# Edits to a minibinder against a bacterial acyltransferase

The target was a bacterial acyltransferase, or possibly a single domain of one.

Target sequence: MKTFSPSAQIKIGNGVGVNGVSITARTKTISIGDGTIIAANVCIMDSDFHSIFPPENRLTNPGLELDSDVIIGKNVWIGTRAVILKGVTIGDNSVIAAGSVVTRSIPENSIAGGVPATVKKSIFPKEVSKRKI

The site lay mostly near the N terminus. It comprised the target strands S7–I12 and V18–A25, the glycine-rich loop G13–G17 between them, and the loop residues F4, P6, R26 and F49.

Starting sequence of the 75-residue minibinder: GYLRIPLWKRGGPALEITAKQDGDLMYIKVTVGDRVFYLILKENETKVLKVYASDDPDDRDDDNIIAIIRNREVQ

Predicted complex (target, then binder):
Amino acid sequence: MKTFSPSAQIKIGNGVGVNGVSITARTKTISIGDGTIIAANVCIMDSDFHSIFPPENRLTNPGLELDSDVIIGKNVWIGTRAVILKGVTIGDNSVIAAGSVVTRSIPENSIAGGVPATVKKSIFPKEVSKRKI
Amino acid sequence: GYLRIPLWKRGGPALEITAKQDGDLMYIKVTVGDRVFYLILKENETKVLKVYASDDPDDRDDDNIIAIIRNREVQ
């Protein structure tokens, strides 16, 4: 008799640049949108791999039901050594500062950073600065 | 059982990696643009597989590496 086995997907869009990123997918999808740049030593994962509670079951309950997709948008820039945790969505055009630990979703057009990462400011569209008169 | 892949990619076609665990075997499907590759890894195998953004199996230009798959036994 065959049983269902966990499956995972990693989807990387067109024009994405990576340099030694570690992507760990167990049961969900980790996706990266077109044109995104990921600096060295970034880690991205869809799971905590263990249940928090009860503590006595930590080694026997892998917490599969708590796994959650990671969605990195288009034209995102993720700085070196950042960690992107399960269930996070990073909106288009956003920048994640180096060394950040992203535990909650970041809206589009934002600069975020820290441990845990928080939004520091919005990025103004370049179209306004490119208009001449 | 999970798949952890250190990736190198210098802008290129879309990449999709699907992994399915069945016992001590891991079935990996890699799609590069419109080309599909299949791998089967057994637990405890110490293999390094370089995935290139090319449909020529003899193209070993390291600038075209988009994935390196290896078994981790140390560190």

All structures and binding effects described here were computed, and none was measured. The starting design could not be placed on the target with confidence. A script chose the edits, building each mutant from the incumbent, the best design at that point, against which it was then compared. Edits always refer to binder residues.

## K20V

For this binder, K20V was predicted to be roughly binding-neutral. A flexible, charged lysine in binder strand 2 became valine, which generally suits strands, but neither version had a reliable pose on the target. The starting design remained the incumbent.

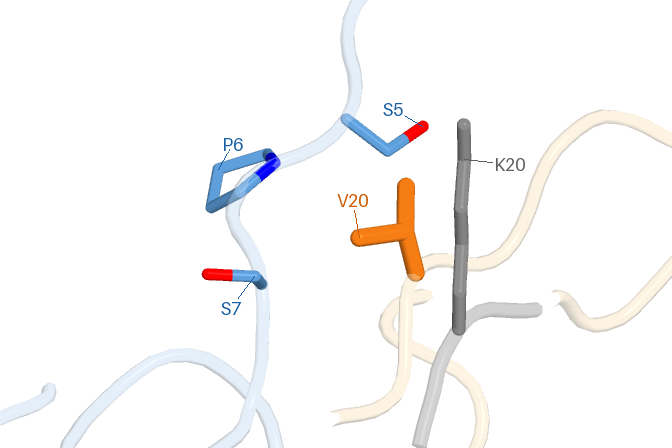
K20V near target S5, P6 and S7, with the old side chain in gray, the new one in orange and target residues in blue. Dashes in these pictures mark polar contacts in a single prediction; a bond that most other predictions lack is treated as absent in the text.

## Y2L, R4A and K20R

The Y2L/R4A/K20R variant was predicted to bind less strongly and was discarded. Binder strand 1 lost an aromatic ring and a positive charge, while position 20 in strand 2 stayed basic. With no dependable pose before or after, the decline could not be traced to contacts.

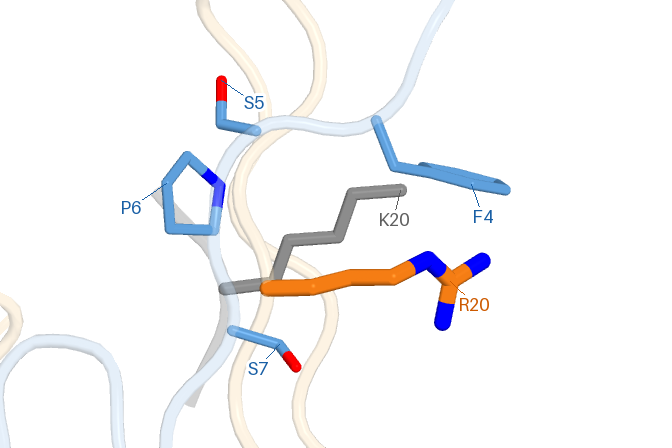
K20R with target F4, S5, P6 and S7.

## K9Q, I17V and A19I

Predicted affinity was compromised by K9Q/I17V/A19I, and the mutant was set aside. The edits removed a charge from binder strand 1 and redistributed hydrophobic bulk along strand 2. Placement on the target stayed uncertain, leaving the cause unresolved.

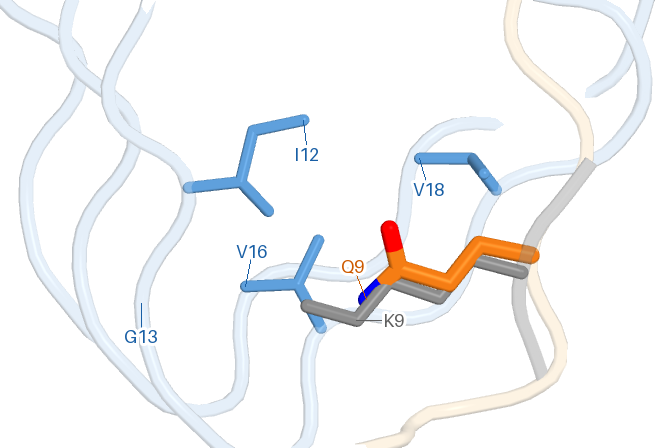
K9Q with target I12, G13, V16 and V18.

## A14G, L15M and E16D

A14G/L15M/E16D amounted to a downgrade in modelled binding and was not kept. A binder loop gained a flexible glycine, and the adjoining strand 2 received an unbranched hydrophobic side chain and a shorter acid. Glycine and aspartate may have loosened this segment, but no trustworthy complex was available to support that inference.

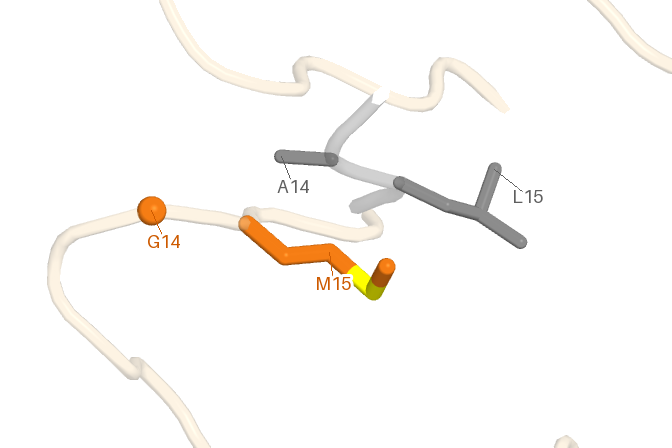
L15M and A14G, with the old binder laid onto the new pose and no target residue near enough to draw.

## G11P

Our calculations indicated that G11P was about neutral toward complex formation. Proline restricts the backbone far more than glycine does, but this change to a binder loop did not by itself produce a defined pose. The incumbent was unchanged.

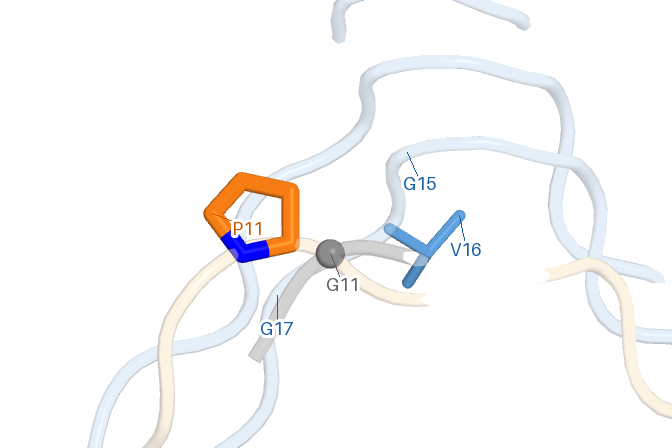
G11P with target G15, V16 and G17.

## L3Y, L7A and L15K

For this binder, L3Y/L7A/L15K hindered predicted binding and was dropped. Leucines in binder strand 1 became a larger aromatic residue and a small alanine, and one in strand 2 became a charged lysine. Lost hydrophobic surface was a plausible cost, although neither design docked convincingly.

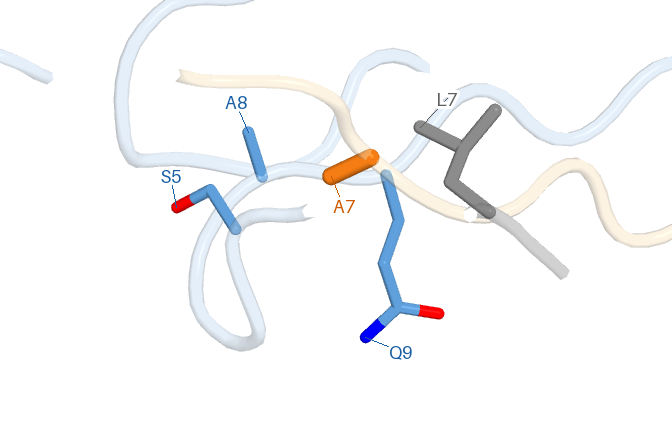
L7A with target S5, A8 and Q9, the old binder laid onto the new pose.

## A14G

The A14G variant was expected to bind about as strongly as the incumbent and was not adopted. Removing a methyl group from this binder loop left the pose undetermined. Its neutrality suggested that the earlier A14G/L15M/E16D decline involved the strand 2 edits, alone or together with the glycine.

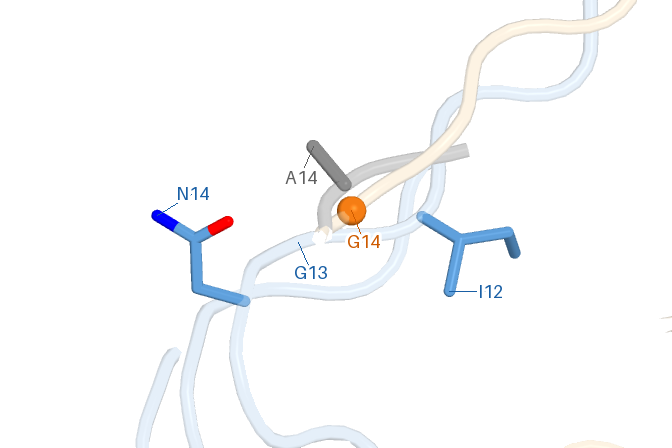
A14G with target I12, G13 and N14.

## I5V, L15Y and E16R

Computed affinity fell with I5V/L15Y/E16R, so the starting design stayed in place. The edits shortened a hydrophobic side chain in binder strand 1 and brought an aromatic ring and a charge reversal to strand 2. There were no reliable contacts from which to assign a cause.

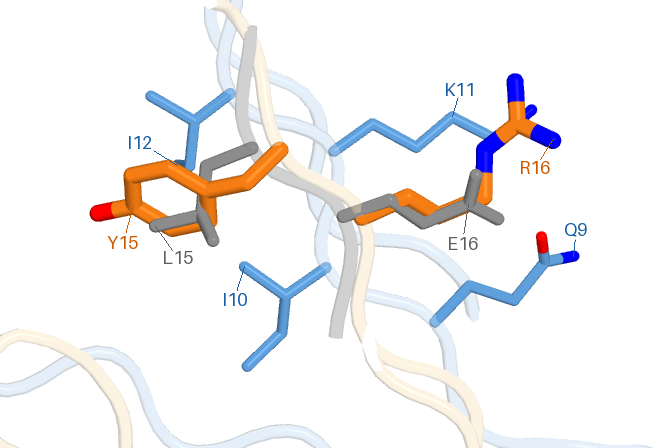
L15Y and E16R with target Q9, I10, K11 and I12.

## P6H, G11P and T18I

P6H/G11P/T18I was a large upgrade to predicted binding, and the mutant became the incumbent. The binder now took a defined pose. Its H6, in strand 1, grazed target G20, V21 and S22. Its loop residue P11 rested on target G15 and G17, whose lack of side chains lets a ring approach the backbone closely. Its I18, in strand 2, lay against target Q9.

G11P alone had been neutral, so the gain required at least one of the other edits. The pose suggested a role for P6H, because the neighboring binder residues L7 and K9 formed main-chain hydrogen bonds with the target strand at V18, G20 and V21. Proline lacks an amide hydrogen and distorts strands, so its removal may have allowed this pairing, although this mutant did not isolate the effect.

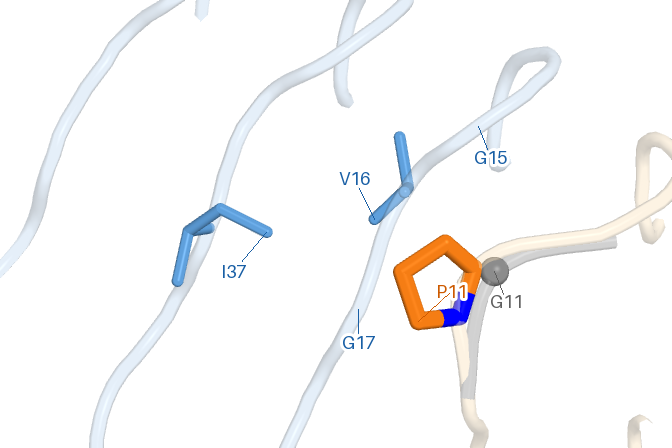
G11P with target G15, V16, G17 and I37.

## H6L, L7I and K9Y

Our calculations indicated that H6L/L7I/K9Y disfavored complex formation, and these strand 1 edits were not retained. Binder L6 sat more closely against target G20, V21 and S22 than histidine had. Binder I7 kept the backbone pairing and the contact with target V18, and added packing on V21.

Binder Y9 still touched target I12 and paired with V18, but lacked the hydrogen bond that lysine had made to the backbone of target V16. Binder Q21 also lost its backbone bond and packing with target P6. These losses may have outweighed the added hydrophobic contact, though no single edit could be blamed.

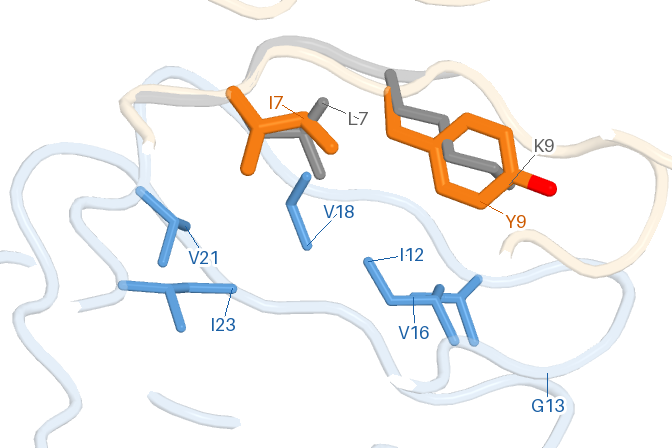
L7I and K9Y with target I12, G13, V16, V18, V21 and I23.

## P13D

For this binder, P13D greatly hindered predicted binding and was rejected. The loop proline had only brushed target G13 and N14, yet with aspartate the binder could no longer be placed reliably. So light a contact suggested that proline mattered mainly for the shape of the binder loop, although a penalty for the new charge was also possible.

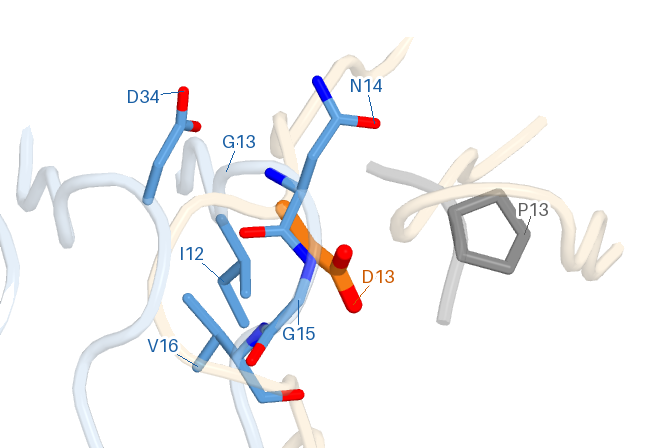
P13D laid onto the earlier design's pose, with target I12–V16 and D34.

## N71F

The N71F variant was predicted to bind more strongly and became the incumbent. Position 71, in binder strand 6, made no persistent target contact as either asparagine or phenylalanine. Elsewhere, binder E16 gained packing on target K11, while binder L3 and W8 lost packing on target I10 and G20, respectively, and binder Q21 lost its backbone bond to target P6. These changes did not clearly explain the gain. Phenylalanine suits strands better than asparagine does and may have stabilized the binder's own fold.

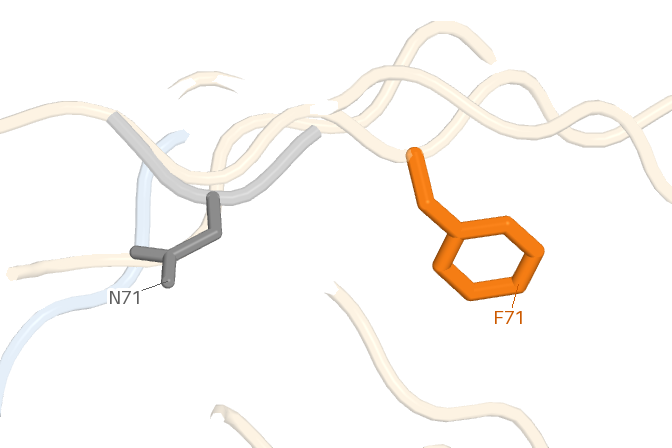
N71F, with the old binder laid onto the new pose and no target residue within drawing range.

## R10Y, P11F and A19Q

Predicted affinity was severely compromised by R10Y/P11F/A19Q, which was discarded. In the incumbent's loop, R10 had lightly touched target V16 and G17, and P11 had lain on target G15 and G17. Binder A19, in strand 2, had paired with the backbone of target A8. The mutant had no dependable pose. Adjacent aromatic residues may have been too bulky for the close approach of the loops, but a contribution from A19Q could not be excluded.

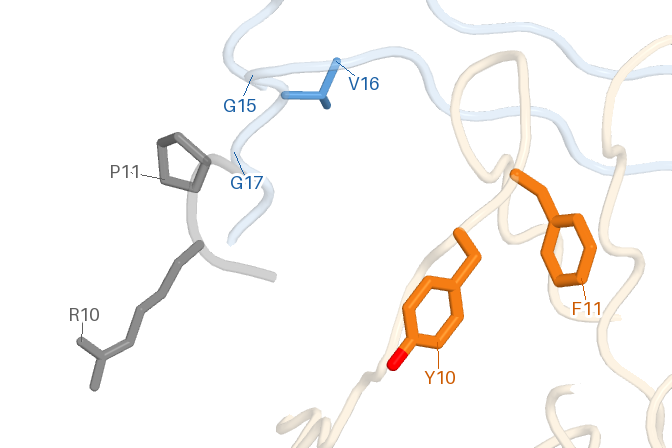
P11F and R10Y laid onto the earlier design's pose, with target G15, V16 and G17.

## L3Q

L3Q represented a downgrade in modelled binding and was not kept. Both leucine and glutamine at this position in binder strand 1 formed a backbone hydrogen bond with target A25, so the contacts did not account for the difference. A polar amide may have been less suited than leucine to the nonpolar surroundings of target A8, I10 and A25.

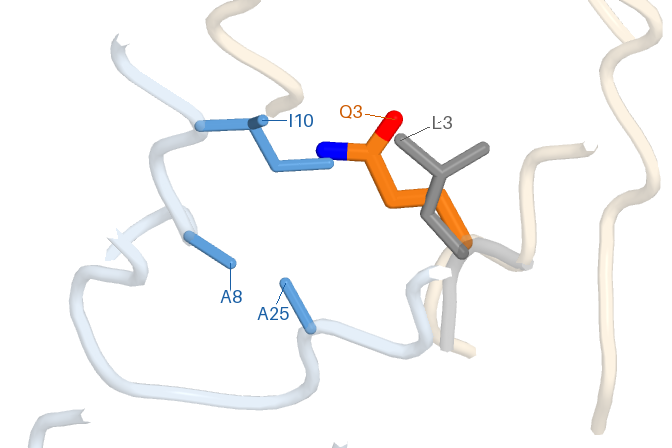
L3Q with target A8, I10 and A25.

## I5V

Our calculations indicated that I5V was essentially neutral toward complex formation. Like isoleucine, valine in binder strand 1 nestled against target I10 and I23 and paired with the backbone of I23. This hydrophobic patch apparently accepted either β-branched side chain. The incumbent kept I5.

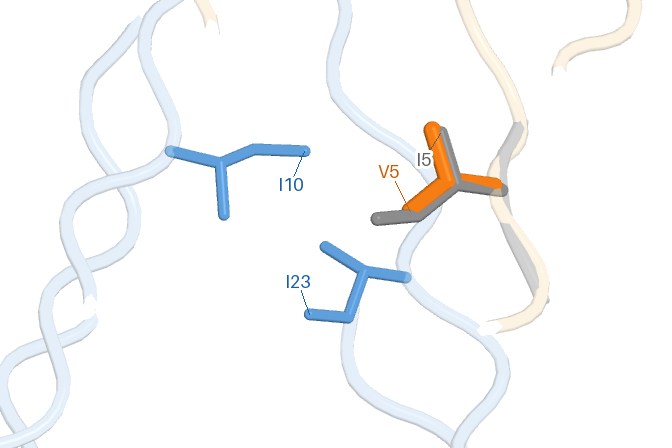
I5V with target I10 and I23.

## H6P

For this binder, H6P was predicted to hinder binding severely, and histidine was retained. Binder H6 had made only glancing contact with target V21 and S22, but restoring the original proline abolished the defined pose. This single reversion supported the importance of P6H in the earlier gain. Because the mutant carrying L6 had still docked, the pose seemed to depend on a regular backbone in binder strand 1 more than on histidine itself.

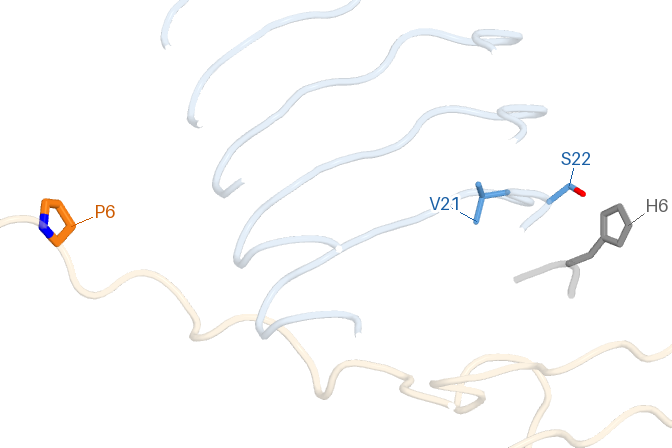
H6P laid onto the earlier design's pose, with target V21 and S22.

## R4V, L7K and A14H

The R4V/L7K/A14H variant was expected to bind far less strongly and was dropped. In binder strand 1, position 4 exchanged a hydrogen bond to target T24 for packing on S22. Binder L7 had lain against target V18 and V21 and paired with G20 and V21, whereas K7 made no lasting contact. In the binder loop, H14 kept alanine's backbone hydrogen bond to target N14 but not its packing on G13.

The pose also shifted. Binder L3 paired with target I23 instead of A25 and packed against I10 and I23, while binder Y2 left target F49 and binder I5 left target I10. A charge facing the target's valines plausibly pushed the strand out of register, although L7K was not tested alone.

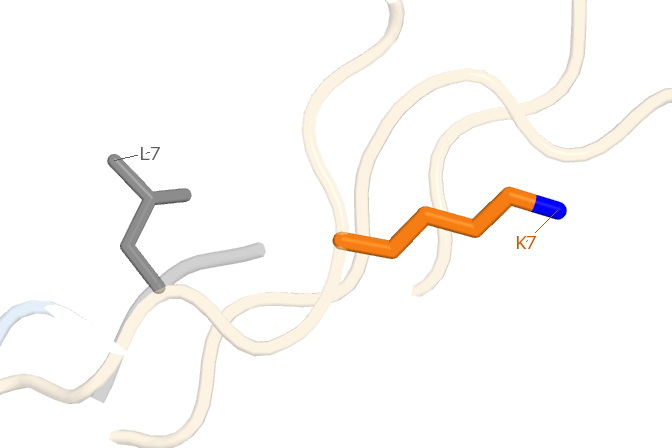
L7K, with the old binder laid onto the new pose and no target residue close enough to show.

## R4Y, K29W and Y38A

Computed affinity was heavily compromised by R4Y/K29W/Y38A, and the incumbent stood. Whereas binder R4 had hydrogen-bonded to target T24, Y4 bonded to and leaned on target S22. Binder H6 gained hydrogen bonds to target S22 and the V21 backbone. Binder positions 29 and 38, in strands 3 and 4, had no stable target contact before or after. The interface changes therefore explained little of so large a decline, which may have reflected disruption of the binder's own sheet.

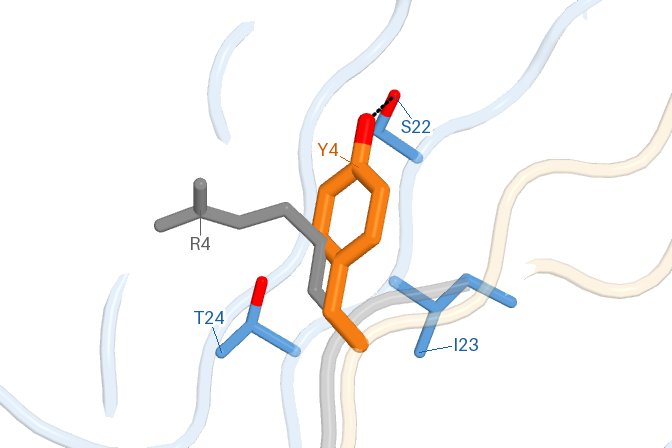
R4Y with target S22, I23 and T24.

## W8F, G12N and K20A

W8F/G12N/K20A was a downgrade to predicted binding and was not carried forward. In binder strand 1, W8 had rested on target N19, whereas the smaller F8 met target G20. Binder N12 kept the loop's backbone bond to target G15, and position 20 in strand 2 still skimmed target S7 but no longer F4. In addition, binder K9 lost its hydrogen bonds to target V16 and V18, and binder P11 lost its packing on target G17. The edits at positions 8 and 12 flanked these residues and may have reshaped the segment.

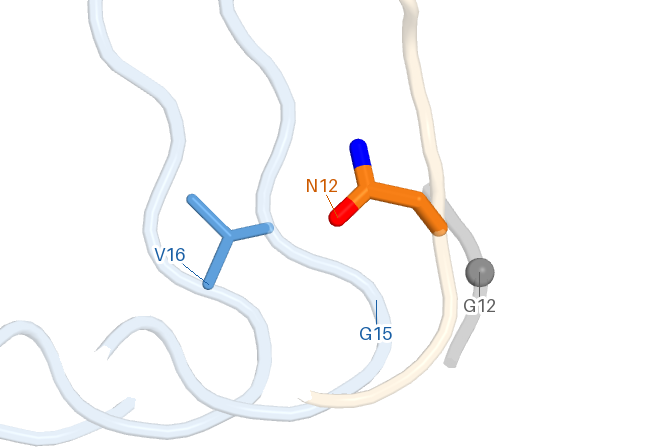
G12N with target G15 and V16.

## The final design

The best design overall carried P6H, G11P, T18I and N71F. It was predicted to bind far better than the starting design, through a confidently modelled interface.

Final sequence: GYLRIHLWKRPGPALEIIAKQDGDLMYIKVTVGDRVFYLILKENETKVLKVYASDDPDDRDDDNIIAIIRFREVQ

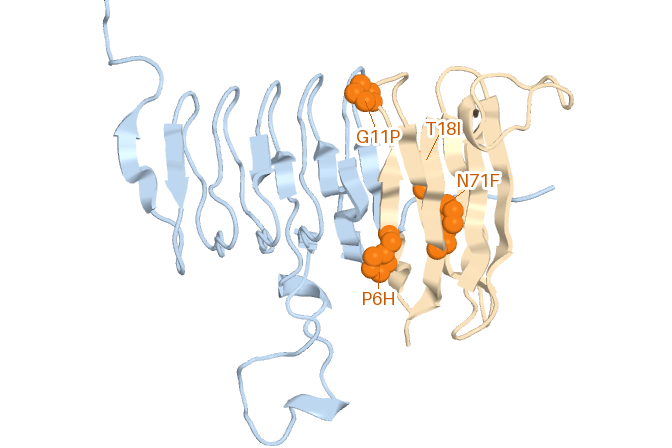
The whole final complex, with the target in pale blue, the binder in pale orange and side chains that differ from the start as orange spheres.

## What the target wanted from a binder

The predictions favored a binder hairpin that paired its backbone with both target strands. In strand 1, binder L3, I5, L7 and K9 paired with target A25, I23, G20/V21 and V18, respectively. In strand 2, binder L15, I17 and A19 paired with target I12, I10 and A8.

On this framework, the favored side chains were leucine at binder position 3, isoleucine or valine at 5 against target I10 and I23, and aliphatic residues at 7 against target V18 and V21 and at 15 against target I12. Binder R4 and K9 supplied hydrogen bonds to target T24 and the V16 backbone. Aromatic binder Y2 covered target T24, R26 and F49, and binder W8 covered target N19. Apart from positions 3 and 5, these preferences rested on the modelled contacts and on combined edits. The favored binder loop was compact, with P11, G12, P13 and A14 alongside the target's glycine-rich loop. Away from the interface, phenylalanine was preferred to asparagine at binder position 71.

Single edits argued against proline at binder position 6, aspartate at 13 and glutamine at 3. Combined edits argued, less certainly, against a charge at 7, bulky aromatic residues at 10 and 11, and large size changes in strands 3 and 4. Added side-chain contacts did not ensure better predicted binding, and the calculations appeared to favor preserving the strand pairing and the fold that supported it.